The starting design is a 77-residue minibinder that rests against its target, the Activator of Hsp90 ATPase homolog 1-like protein from unclassified Candidatus Kentron, through two helices and a proline-rich loop.

Target sequence: MARSEENKVKITSPSNGDDVGKQVIVEGTSDITDGESHIWILVHPKLFIDQWWPQDKPIVDANGNWQVLIYIGQPQDVGLDFEIAVAAFSRNGESPILTYHDSGRRTGQWSPIPFPKGTTSEAHIVTVKKMHH

Starting binder: MTREELIALVLRGFLQGKVRWGIELVRDRVLSPELRREAEAVLADYDEAEREDPNTHPRPPHPGHFVRLRDIIRRMQ

Predicted starting complex, target first:
Amino acid sequence: MARSEENKVKITSPSNGDDVGKQVIVEGTSDITDGESHIWILVHPKLFIDQWWPQDKPIVDANGNWQVLIYIGQPQDVGLDFEIAVAAFSRNGESPILTYHDSGRRTGQWSPIPFPKGTTSEAHIVTVKKMHH
Amino acid sequence: MTREELIALVLRGFLQGKVRWGIELVRDRVLSPELRREAEAVLADYDEAEREDPNTHPRPPHPGHFVRLRDIIRRMQ
């Protein structure tokens, strides 16, 4: 009973190994059963191991389907692999992401963060290759 | 300072937003004219990219430039 009620999230587009440009719409599904968790997408170049850039908050519909526009580097990053991650976060667990966004909007500096520890779902990660700008 | 220590210093600079500083650090340390020209090309590309795009959303700080500098550092004598 309890196992079937855990939060679930999944990226459905892009797929592992897809080629992407400077921007991509990320889509997926979610099943949030705790009534409080929020989903977030984070991105990093794979070579920056624990340096993640939270993206804008996804738009989630009534069926748990979601999408968000994300940003994949600059022209000189063509050829590099990026990881796109989705996870659900508790109210306390999303605090580093909210702080990141507040600071970025106020200062214009978007310094990366470690992957936040307060997840309430397993993370789902896809790897994409930047092939265009 | 070892080459790996220099690579780590440059990466730390990049993650603090000191990208131009990191590029210049490498340029000034390379002795080979060929490697210096490569570092100068990285700097020119960085300056062009900074002119082009007011970024309203977060993106990683120039991982492609870091890769180029890391390669230059590993090829230093």

On the binder's first helix, L11 and L15 lean against target F48. The binder's loop, H57 through P61, runs past target W53, Y71, Q74 and W110, and its fourth helix begins beside target L47, F48, Q76 and D77.

All structures and binding outcomes here are computed, not measured. Each variant is built on, and compared with, the best design so far, called the template.

## Variant 1: R59->A

Q: Binder R59, in the loop, lies against target Q74 and makes a backbone hydrogen bond to target W53. Should R59->A be avoided?

A: Not necessarily; it's predicted to be neutral, and the template stays. Alanine loses the Q74 contact but keeps the backbone bond, suggesting that the arginine side chain adds little here.

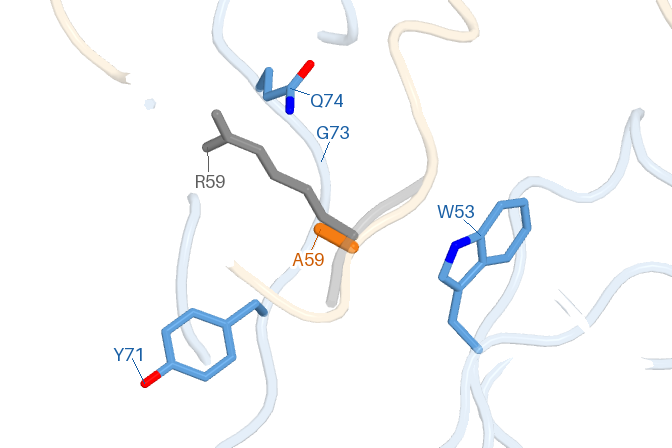
R59->A near target W53, Y71 and Q74, with the old side chain gray, the new one orange and target residues blue. These views use one predicted model apiece and draw its polar contacts as dashes; only those that persist from model to model count as bonds in the text.

## Variant 2: F66->H

Q: Binder F66, on the fourth helix, touches target L47. Is F66->H a neutral change as far as binding goes?

A: No, it's predicted to be detrimental, so F66 stays. The variant cannot be placed reliably on the target. Histidine, smaller and more polar, is probably a poorer partner for a greasy leucine.

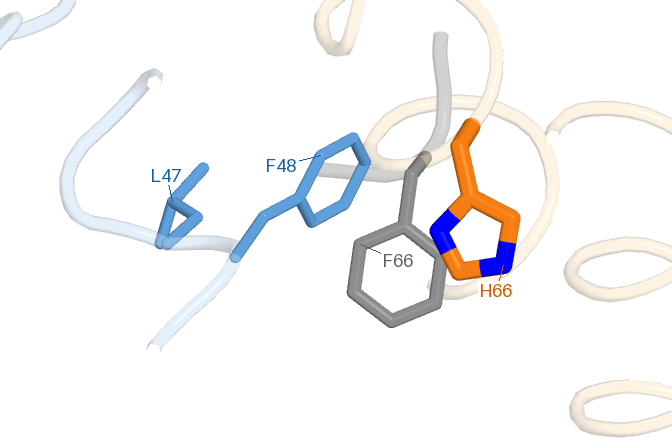
F66->H beside target L47 and F48.

## Variant 3: P61->Y

Q: Binder P61, in the loop, rests on target W53. Does P61->Y help or hurt?

A: It hurts predicted binding and is dropped. There is no dependable structure to inspect, but proline stiffens a loop and sits well against aromatic rings, and tyrosine may sacrifice both that rigidity and that fit.

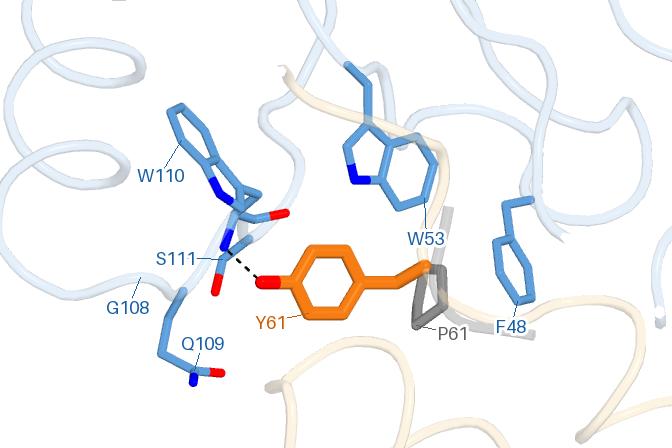
P61->Y near target F48, W53 and W110.

## Variant 4: P61->M + G64->H

Q: Binder P61 meets target W53, while binder G64, early in the fourth helix, hydrogen-bonds through its backbone to target D77. Should P61->M + G64->H be avoided?

A: Yes, modelled binding drops, and neither change is kept. The bound arrangement is uncertain. A looser loop or crowding near D77 could be responsible, but the two effects cannot be separated.

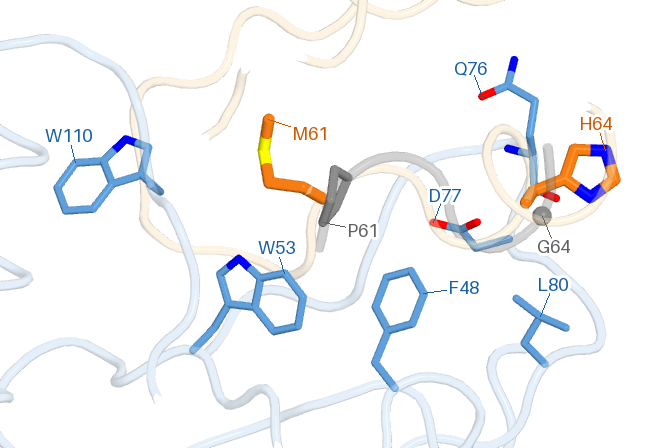
P61->M + G64->H with target W53, Q76, D77 and L80.

## Variant 5: P63->N

Q: Binder P63 opens the fourth helix, nestled among target P45, F48, D77 and L80. Is P63->N neutral for binding?

A: No, the computed effect is harmful, and P63 remains. No trustworthy placement emerges, though a polar amide seems ill suited to this mostly hydrophobic patch.

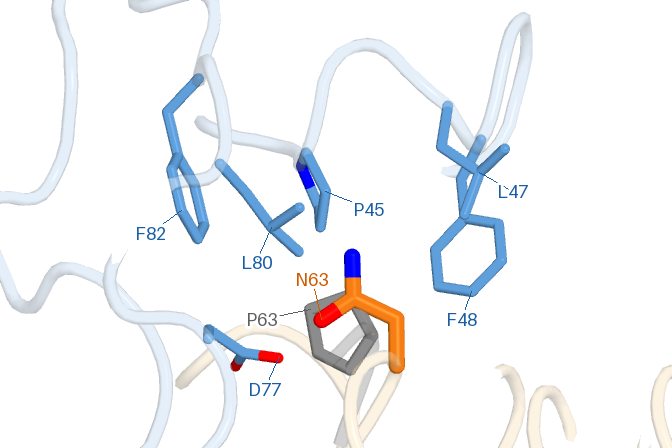
P63->N among target P45, F48, D77, L80 and F82.

## Variant 6: P60->Y

Q: Binder P60, in the loop, fits against target P45, W53 and F82. Does P60->Y help or hurt?

A: It hurts, by prediction, so the proline stays. The new contacts are too uncertain to read. Tyrosine may simply be too large for a spot that suits a compact ring.

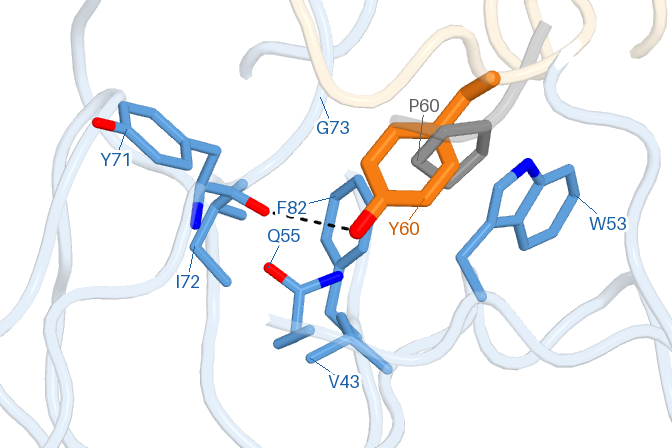
P60->Y near target W53, Q55, Y71 and F82.

## Variant 7: H65->F

Q: Binder H65, on the fourth helix, both touches and hydrogen-bonds to target Q76. Should H65->F be avoided?

A: No, it boosts predicted binding, and this variant becomes the template. Phenylalanine gives up the hydrogen bond but still lies against Q76, which gains a hydrogen bond from binder R68. The pair may divide the work well, one supplying nonpolar surface and the other a polar partner.

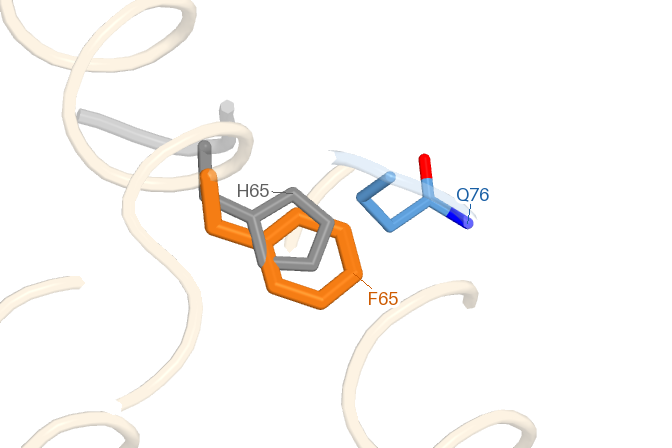
H65->F beside target Q76.

## Variant 8: L11->E + F65->L

Q: Binder L11, on the first helix, contacts target F48, and binder F65 contacts target Q76. Is L11->E + F65->L neutral?

A: No, it brings a large predicted gain, and both changes join the template. E11 still meets F48, and L65 still meets Q76. Binder D45 now reaches Q76 too, while binder H62 loses a hydrogen bond to target Q74.

Leucine may fit Q76 more comfortably than a ring does, and glutamate may touch F48 with its carbon stem while leaving its charge in water. Neither change can be credited alone.

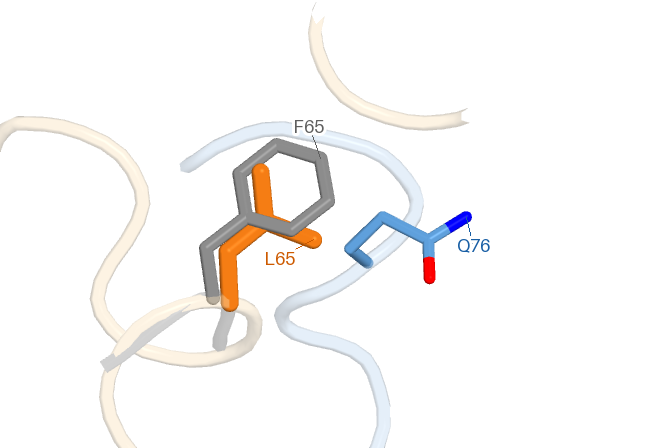
F65->L beside target Q76.

## Variant 9: H57->G

Q: Binder H57, in the loop, hydrogen-bonds to target Y71 in the starting design but only grazes target W110 in the current template. Does H57->G help or hurt?

A: It helps computed binding and is carried forward. Glycine also just grazes W110, so the contacts don't explain the gain. Its flexible backbone might let the neighbouring prolines settle more easily.

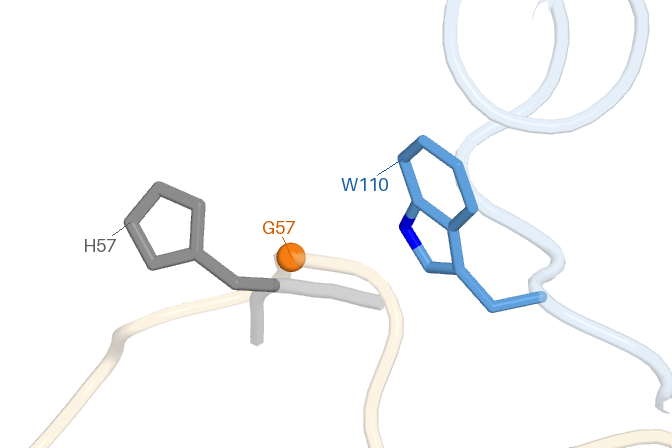
H57->G near target W110.

## Variant 10: Q16->H

Q: Binder Q16, on the first helix, brushes target Q109 and S111. Should Q16->H be avoided?

A: Not necessarily; expected binding is about the same, and the template keeps Q16. Histidine forms a hydrogen bond to S111, but at the edge of an interface such a bond may merely replace one with water.

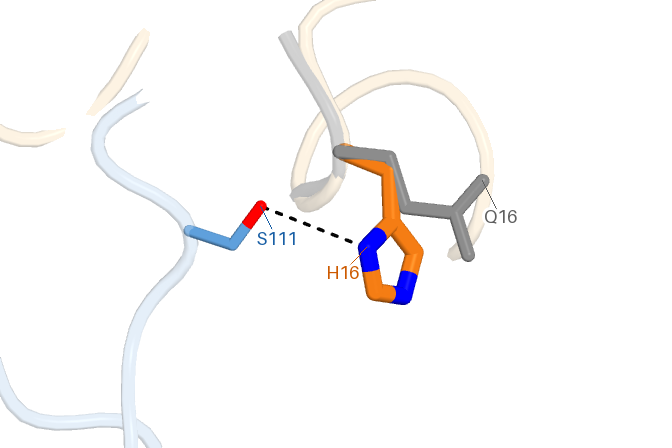
Q16->H beside target S111.

## Variant 11: L15->K

Q: Binder L15, on the first helix, sits among target F48, Q51, W53 and P112. Is L15->K a neutral change?

A: No, it causes a large predicted loss and is discarded. Lysine still reaches F48, Q51 and P112 but loses W53, and binder R59 slips off target Q74. The likely cost is putting a charge in a largely hydrophobic cluster with no acidic partner.

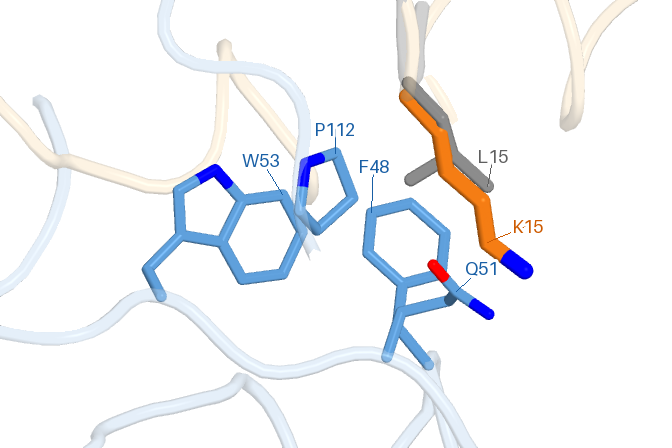
L15->K among target F48, Q51, W53 and P112.

## Variant 12: E40->D + D47->E

Q: Binder E40 and D47, on the third helix, make no lasting contact with the target. Does E40->D + D47->E help or hurt?

A: Neither, in the prediction, so the template is unchanged. Both new residues keep their negative charge and stay off the interface, which probably explains the indifference.

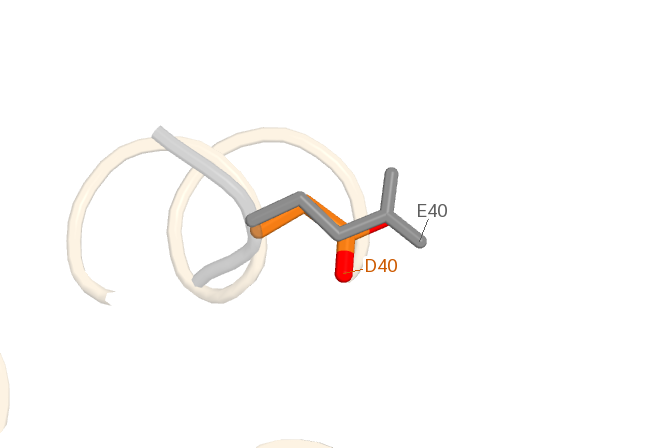
E40->D, with no target residue close enough to be drawn.

## Variant 13: E24->V + D47->E

Q: Binder E24, on the second helix, lacks a steady target partner, as does binder D47. Should E24->V + D47->E be avoided?

A: Not necessarily; the pair is modelled as neutral, though it isn't adopted. Neither new side chain engages the target. Binder R59 loses touch with target Q74, apparently at little cost.

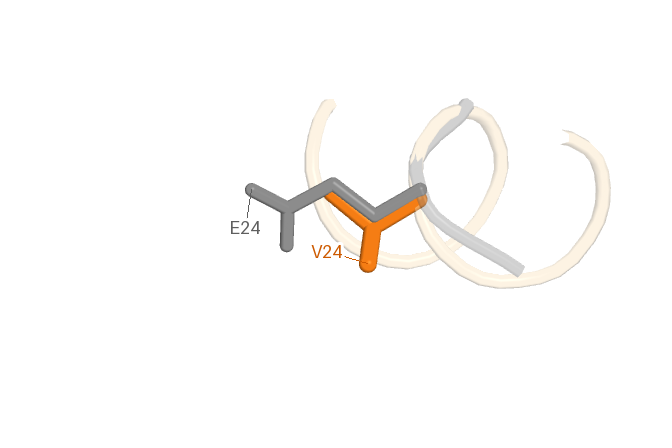
E24->V, with no target residue near enough to show.

## Variant 14: G64->K

Q: Binder G64 holds target D77 through a backbone hydrogen bond. Is G64->K neutral as far as binding goes?

A: No, it's predicted to be detrimental, and glycine stays. Lysine keeps that bond, touches target Q76, D77 and L80, and hydrogen-bonds to the backbone of target V78. Binder E52 and D53 now meet target P75, and binder P63 meets target L47, while binder R59 leaves target Q74.

The added contacts don't account for a loss. Making room for lysine may shift the binder into a less favorable fit.

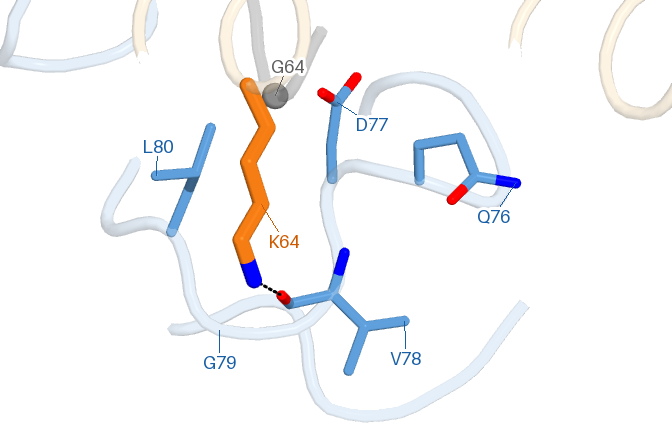
G64->K against target Q76, D77, V78 and L80.

## Variant 15: T56->P + R59->A

Q: In the binder's loop, T56 skims target W110 and R59 lies against target Q74. Does T56->P + R59->A help or hurt?

A: It hurts modelled binding, and both changes are set aside. P56 has only glancing contact with target Y71 and Q74, as does A59 with those and target W53. Since R59->A alone is neutral in the starting design, suspicion falls on proline restricting the loop, but the template differs now and the blame is uncertain.

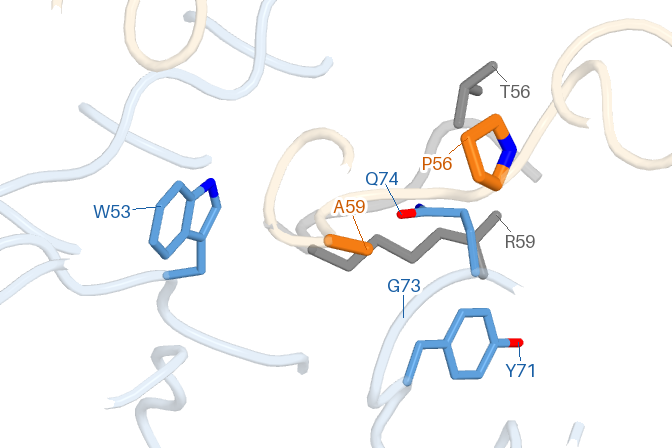
T56->P + R59->A near target W53, Y71 and Q74.

## Variant 16: G57->Y

Q: Binder G57 makes only faint contact with target W110. Should G57->Y be avoided?

A: Yes, predicted binding drops, so G57 stays. Tyrosine settles against W110, but binder P58 loses its backbone hydrogen bond to target Q55. With glycine ahead of both histidine and tyrosine, loop shape seems to matter more here than side-chain contact.

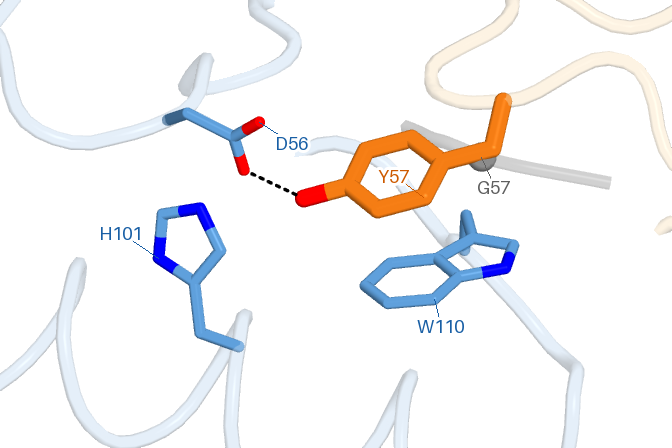
G57->Y near target D56, H101 and W110.

## The final design

The best design is variant 9, carrying L11->E + H57->G + H65->L relative to the start. It is predicted to bind far better than the starting design, and its interface is modelled with confidence.

Final binder: MTREELIALVERGFLQGKVRWGIELVRDRVLSPELRREAEAVLADYDEAEREDPNTGPRPPHPGLFVRLRDIIRRMQ

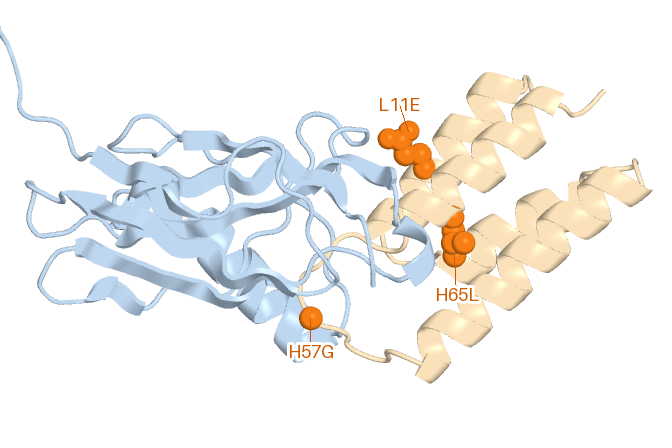
The final complex, with the target pale blue, the binder pale orange and side chains that differ from the start as orange spheres.

## What this target wants

The predictions favor nonpolar side chains against the target surface formed by P45, L47, F48, W53, L80 and F82. On the binder, that means leucine at 15, phenylalanine at 66 and compact prolines at 60, 61 and 63.

Around that core, they favor a backbone positioned to hydrogen-bond: binder P58 to target Q55, binder P60 and H62 to target Q74, and binder G64 to target D77. Glycine does best among the residues tried at binder positions 57 and 64. Facing target Q76, binder position 65 prefers a nonpolar side chain, with the best result coming from leucine there together with glutamate at 11.

The predictions argue against lysine at binder position 15, polar replacements at 63 and 66, tyrosine in place of the prolines at 60 and 61, and bulk at 57 or 64, even when that bulk adds contacts.